# A minibinder against bacterial ferredoxin

The binder covered a mostly loop-built face of a bacterial ferredoxin, where acidic side chains surround a patch of prolines, cysteines and aliphatic residues.

Target sequence: MAHIVCEPCFDCKYTDCVVVCPVDCFYEGAQMLFIHPDECIDCEACVPECPVEAIFHEDNVPDEWKEFTPLNAEESPKCPVITEKKTALEGESCSGKS

Starting 71-residue minibinder: QKLSKAQRRIVKRRMRIVRDAILARYAALGGLSYLEILRLARPELVDASYDVINAVLAADGEPPKKNPLHQ

Co-folded model of the target and the binder:
């Protein structure tokens, strides 16, 4: 079991969450972050750090976002690890922009 | 430094126990959503995660990870 980065992260890429991860299991995709499910320890420290509330425990992922569970597993090994906060992407589709 | 498979299994089990105890204390205040509970608990969750990991690393003779809240 693990925590999963879901659709609200897409095109926003707010990276506030990565700083507190004690196992450095966040990986940086082009348009969103991914959690490596085999590395995550389910501490939940990252969940309140996300401005768009994109991070859910695997058992609590909303039905409309269930495809993000396999997506995090498939994409995280292909992406570089991210351990430091970066300027957010905040693209046109980012729901965190007003 | 990635945890070994054996280390991760131990950390995950211990973290669940500590996390659930921390969250239960905040939940007992009443009237809080889960996200509000996590926001209040955040400093303790971070500290606990590093404490659990560092205890496991120390048992294997490995150096500790630095807690970002204490830098």
């Amino acid at each position: 079991m693990a925590h999963i980065v879901c659709e609200p992260c897409f095109d926003c890429k707010y990276t506030d969450c990565v700083v507190v991860c004690p196992v450095d299991c966040f990986y940086e995709g082009a348009q969103m972050l991914f959690i490596h499910p085999d590395e995550c320890i389910d501490c939940e420290a990252c969940v309140p750090e996300c401005p768009v509330e994109a991070i859910f425990h695997e058992d609590n992922v909303p039905d409309e976002w269930k495809e993000f569970t396999p997506l995090n597993a498939e994409e995280s090994p292909k992406c570089p690890v991210i351990t430091e906060k970066k300027t957010a992407l905040e693209g046109e589709s980012c729901s965190g922009k007003s | 430094q990635k945890l070994s498979k054996a280390q991760r299994r131990i950390v995950k089990r211990r973290m669940r126990i500590v996390r659930d105890a921390i969250l239960a204390r905040y939940a007992a205040l009443g009237g809080l959503s889960y996200l509000e509970i996590l926001r209040l608990a955040r400093p303790e969750l971070v500290d606990a995660s590093y404490d659990v990991i560092n205890a496991v690393l120390a048992a294997d003779g490995e150096p500790p990870k630095k807690n970002p809240l204490h830098q």

The binder's first helix lay across target Asp38 to Glu44, and its second reached from target Pro22 to Glu53. All structures were predicted, and all binding outcomes were computed from them rather than measured.

## Step 1: R8K and L38F

Binder Arg8 hydrogen-bonded to the backbone of target Asp38, while binder Leu38 rested on target Glu44, Val47 and Pro48. Together, the mutations weakened predicted binding. Both new residues kept those contacts, but binder Tyr34 lost its hydrogen bond to Glu44, a possible cause.

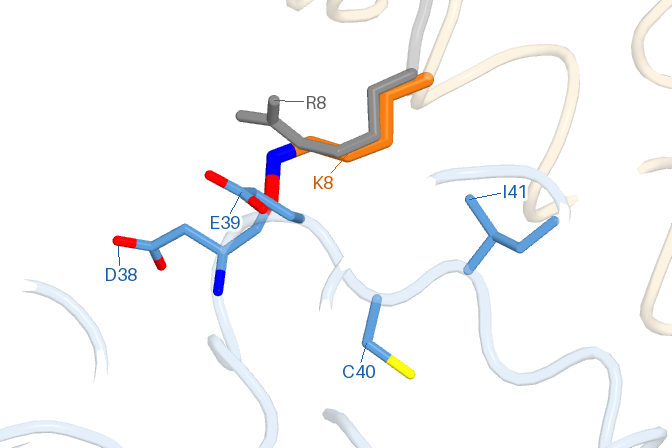
R8K near target Asp38 to Ile41, with the old side chain gray, the new one orange and target residues blue. Dashes in these pictures mark polar contacts in a single prediction; the description keeps to bonds found in a majority of the models.

## Step 2: R39W

Binder Arg39 formed a salt bridge with target Glu53. For the R39W variant, computed binding strength stayed about the same. Tryptophan lay against target Pro48 instead, suggesting the bridge was replaceable.

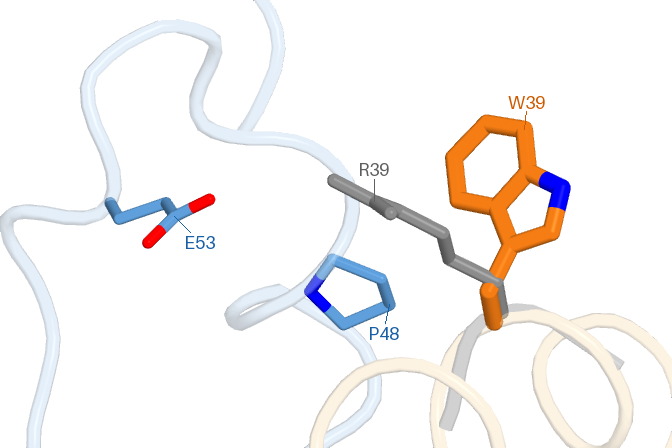
R39W with target Pro48 and Glu53.

## Step 3: L38F and R42S

L38F was paired with a mutation of binder Arg42, which touched target Pro48 and formed a salt bridge with Glu49. The variant was predicted to bind more loosely than the current lead, still the starting design. Serine hydrogen-bonded to Glu49 and the target Ala45 backbone but gave up the charge pairing, and the Tyr34 bond disappeared again. Either loss could have mattered.

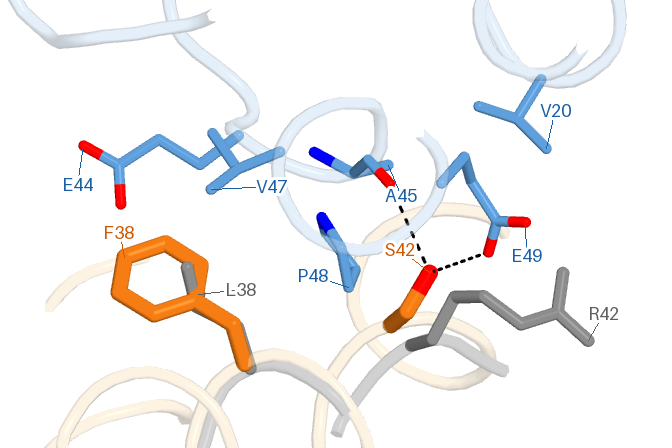
L38F and R42S near target Glu44, Ala45, Pro48 and Glu49.

## Step 4: K2R and R42K

Binder Lys2 hydrogen-bonded to target Tyr27 and paired with Glu39, while binder Arg42 paired with target Glu49. The double mutant was classed as raising predicted affinity and became the current lead. Both salt bridges survived, and Lys42 added contact with target Ala45. Retaining positive charge probably suited these acidic partners, though neither mutation could be credited alone.

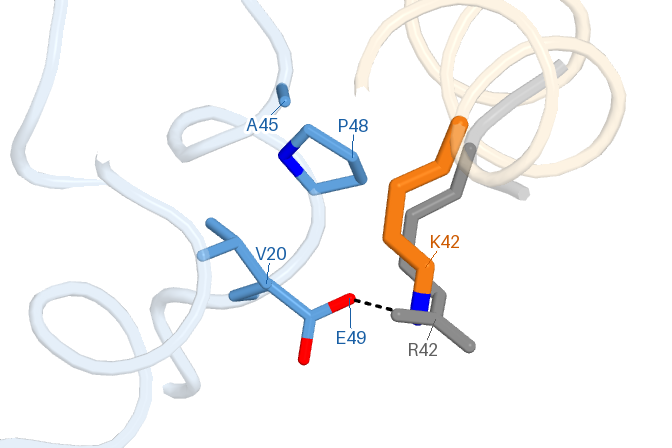
R42K with target Val20, Ala45, Pro48 and Glu49.

## Step 5: K12R

Binder Lys12 hydrogen-bonded to the backbones of target Met1 and Cys40 and touched Ile41. Introducing K12R severely impaired predicted binding. No reliable bound arrangement emerged, leaving the cause unclear, but positive charge alone was evidently insufficient.

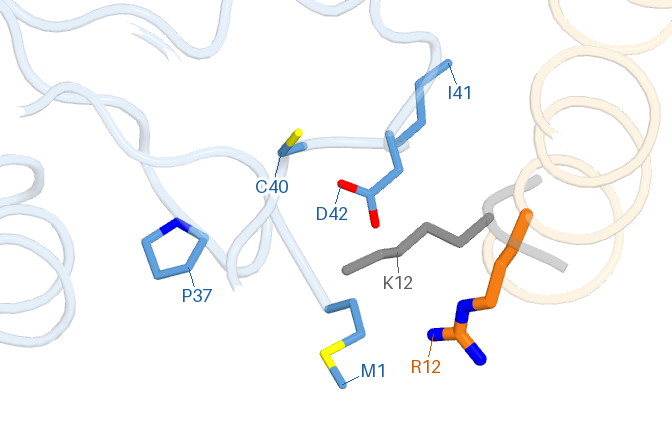
K12R laid onto the earlier design's pose, near target Met1, Cys40 and Ile41.

## Step 6: I17V

Binder Ile17, in the first helix, had no consistent contact with the target. I17V improved predicted binding and was carried forward. Valine had none either, so contacts did not explain the gain.

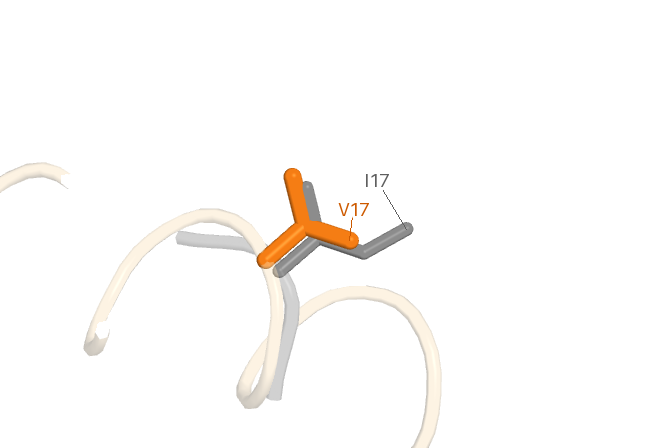
I17V, with no target residue close enough to draw.

## Step 7: L3Y

Binder Leu3, in the N-terminal loop, only grazed target Val23. With L3Y, modelled binding strength fell. Tyrosine leaned on Val23 and hydrogen-bonded to the target Pro22 backbone, but binder Arg2 lost its bonds to the backbones of target Val23 and Asp24. The new contacts may have come at its neighbour's expense.

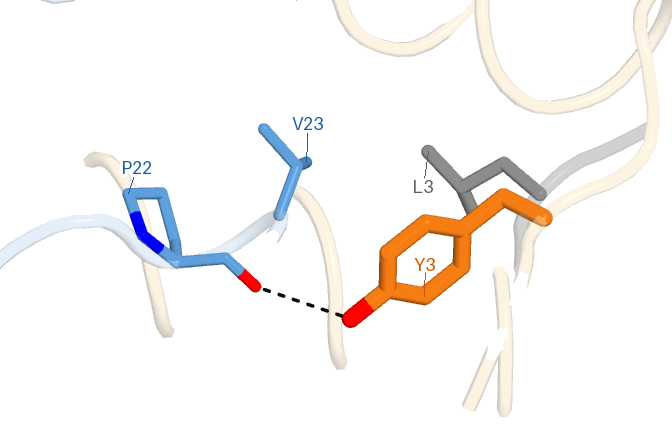
L3Y with target Pro22 and Val23.

## Step 8: L38F

Binder Leu38, seated on target Glu44, Val47 and Pro48, was now mutated alone. The variant was predicted to bind far more loosely than the current lead. Phenylalanine touched the same residues, but the Tyr34 bond to Glu44 vanished, as did binder Leu35's contact with Pro48. The ring probably crowded its neighbours.

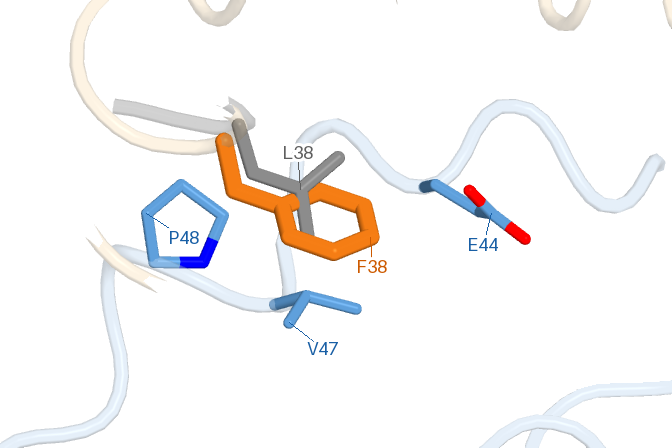
L38F with target Glu44, Val47 and Pro48.

## Step 9: L3I

This mutation returned to binder Leu3, at the edge of target Val23. It registered as lowering predicted affinity. Isoleucine grazed Val23 just as lightly, while binder Lys42 lost target Ala45 and binder Ile53 lost target Ile41. Local contacts offered no explanation.

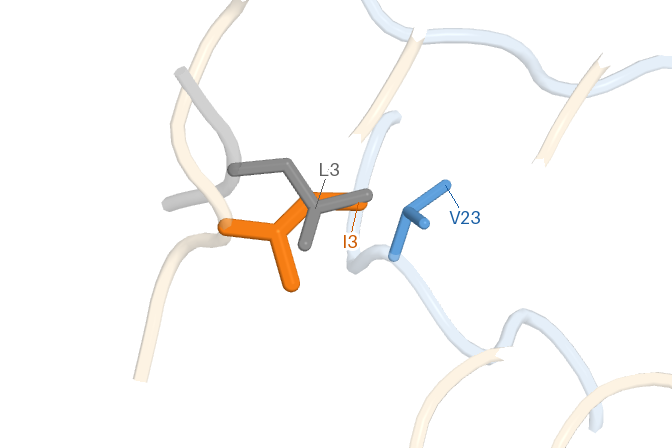
L3I with target Val23.

## Step 10: L38K and L69I

Binder Leu38 lay on target Glu44, Val47 and Pro48, and binder Leu69 touched target Val19. Introduced together, the mutations impaired predicted binding. Lys38 gained a salt bridge with Glu44, but Tyr34 lost its bond there, and Ile69 left Val19. Lysine may have competed with Tyr34 for the carboxylate.

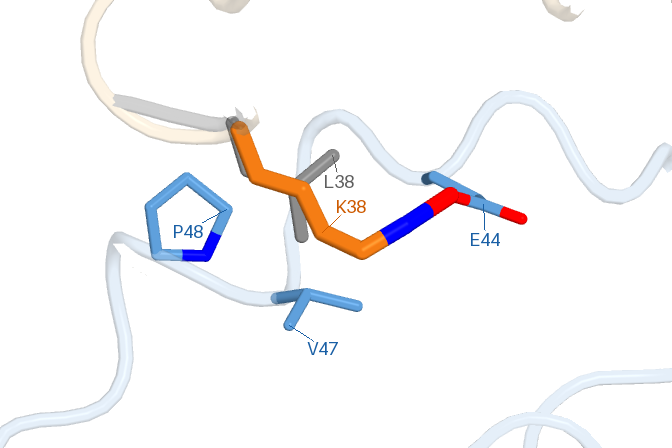
L38K with target Glu44, Val47 and Pro48.

## Step 11: K66P

Binder Lys66, in the C-terminal loop, made no lasting target contact. K66P had essentially no effect on predicted binding and was not kept. Proline also stayed clear, and a new salt bridge from binder Lys65 to target Asp24 brought no evident benefit.

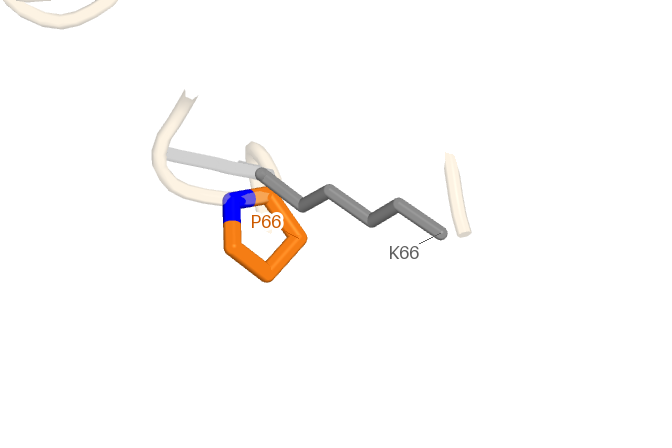
K66P, with no target residue within drawing range.

## Step 12: V18A and K66P

Neither binder Val18 nor Lys66 engaged the target steadily. For this variant, computed binding strength held level, and the current lead stood. The replacements also stayed off the interface, which probably explained the tolerance.

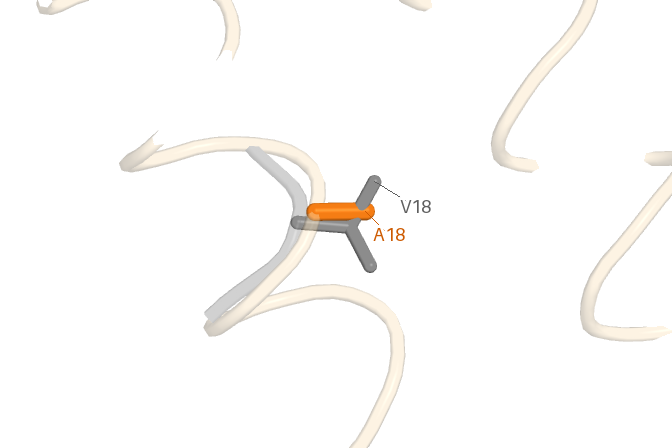
V18A, with no target residue near enough to show.

## Step 13: K66P and L69Q

Binder Lys66 lay off the interface, while Leu69 touched target Val19. The variant was predicted to bind more tightly and became the current lead. Neither new residue held a target contact. Since K66P alone had been neutral, the gain probably came from L69Q or the combination, for reasons the contacts did not reveal.

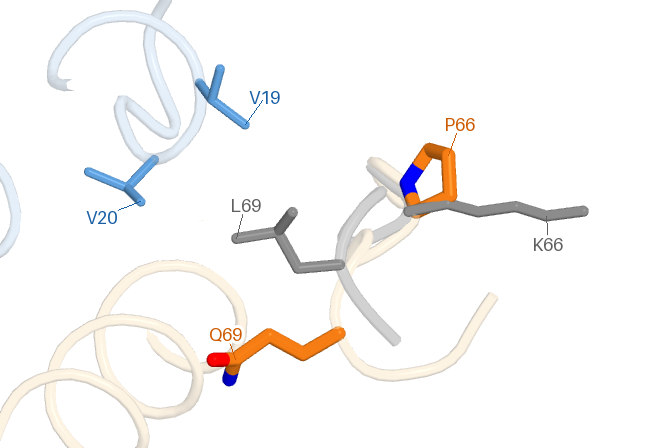
L69Q and K66P near target Val19 and Val20.

## Step 14: V11W

Binder Val11 sat against target Ile41. V11W was classed as sharply reducing predicted affinity. Tryptophan also reached target Val23, but binder Arg2 lost its bond to that residue's backbone. The bulky indole probably disturbed a close fit.

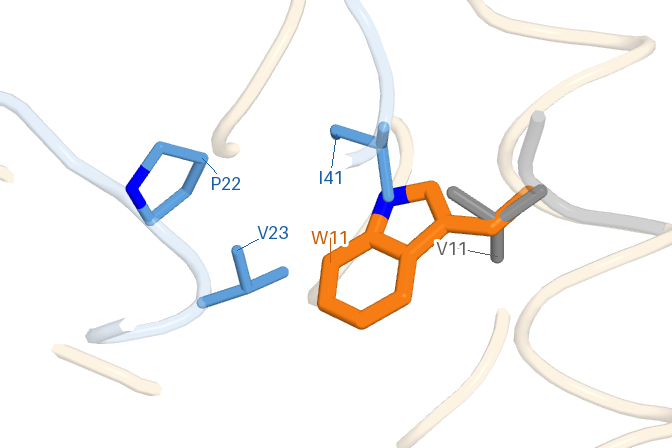
V11W with target Pro22, Val23 and Ile41.

## Step 15: R2S and R39V

Binder Arg2 hydrogen-bonded to target Tyr27 and the Val23 and Asp24 backbones and paired with Glu39, while binder Arg39 rested on target Pro48. The two mutations impaired predicted binding. Ser2 lost that whole network, and Val39 only brushed Pro48. R2S seemed the likelier cause, though it was not tested alone.

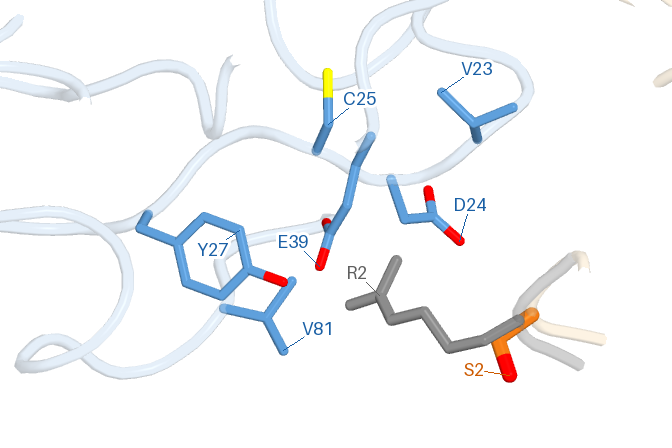
R2S near target Val23, Asp24, Tyr27 and Glu39.

## Step 16: K12Y and Y50F

Binder Lys12 bonded to the target Met1 and Cys40 backbones, and binder Tyr50 lay against target Pro22. The pair left predicted binding about unchanged and was not adopted. Tyr12 hydrogen-bonded to target Asp42 instead, binder Arg8 picked up the Cys40 backbone, and Phe50 stayed on Pro22. These new bonds may have offset the lost ones.

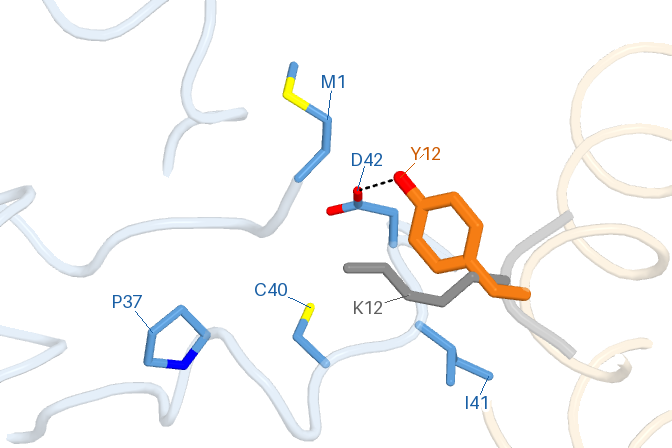
K12Y near target Met1, Cys40, Ile41 and Asp42.

## Step 17: Y50L

Binder Tyr50 presented its side chain to target Pro22. With Y50L, modelled binding strength dropped steeply. Leucine still touched Pro22, so no lost contact accounted for this. Given step 16, an aromatic face probably suited the proline ring better.

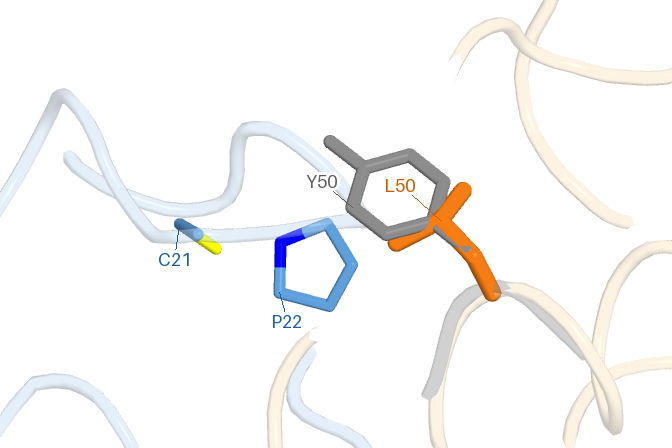
Y50L with target Cys21 and Pro22.

## Step 18: L3F and R8N

Binder Leu3 grazed target Val23, while Arg8 bonded to the target Asp38 backbone and touched Glu39. The variant was predicted to bind far more loosely than the current lead. The binder docked differently, with Phe3 brushing target Val20 and Asn8 bonding to the Val19 backbone. Losing a long, basic anchor may have contributed, but the mutations' effects were inseparable.

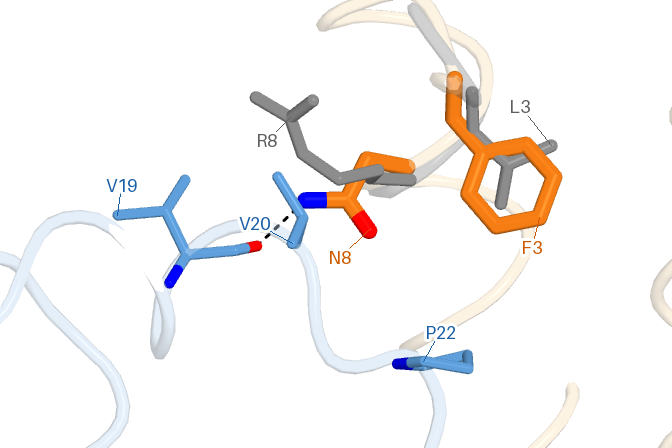
R8N and L3F near target Val19, Val20 and Pro22, with the old binder laid onto the new pose.

## Step 19: L38V and I53T

Binder Leu38 covered target Glu44, Val47 and Pro48, and binder Ile53 covered target Pro22 and Ile41. The double mutant ranked as greatly reducing predicted affinity. Val38 no longer reached Glu44, Thr53 only skimmed its partners, and Arg2 lost its bonds to the target backbone. The smaller side chains probably left both sites underfilled.

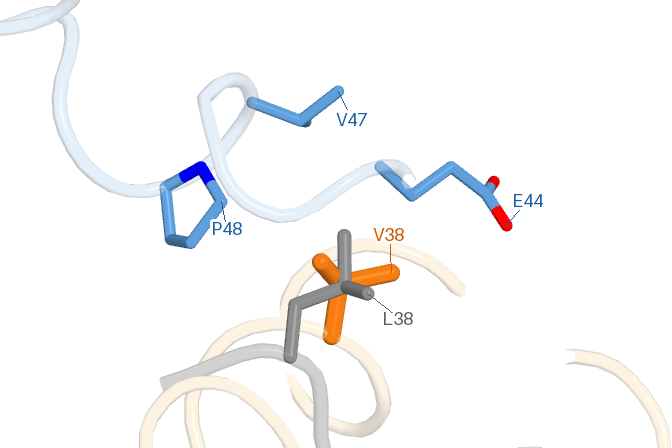
L38V with target Glu44, Val47 and Pro48.

## The resulting design

The best design came from step 13 and carried K2R, I17V, R42K, K66P and L69Q. Its predicted binding was far better than the starting design's, and its interface was modelled with confidence.

Final sequence: QRLSKAQRRIVKRRMRVVRDAILARYAALGGLSYLEILRLAKPELVDASYDVINAVLAADGEPPKPNPQHQ

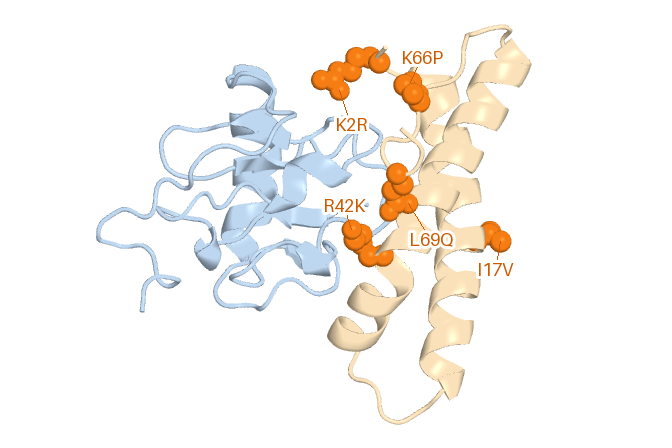
The final complex, with the target pale blue, the binder pale orange and side chains that differ from the start as orange spheres.

## What this target wants

The predictions favored basic side chains along the acidic rim: binder Arg2 at target Glu39, Arg8 at the Asp38 backbone, Arg19 at Glu44 and Lys42 at Glu49. Arg19 was never varied. Binder position 12 accepted lysine, or tyrosine alongside Y50F, but not arginine.

On the nonpolar patch, they favored closely fitting binder residues: compact Val11 on target Ile41, an aromatic ring at position 50 on Pro22, and probably Ile53 across both. Leu38, over target Val47 and Pro48, outperformed every variant that replaced it, and most of those broke binder Tyr34's bond to target Glu44.

Binder positions 18, 39 and 66 appeared tolerant, and Val17 and Gln69 were favored without steady target contact. The predictions argued against bulky rings at binder positions 11 and 38, replacing Leu3, stripping the rim's basic anchors, and adding contacts that displace existing hydrogen bonds.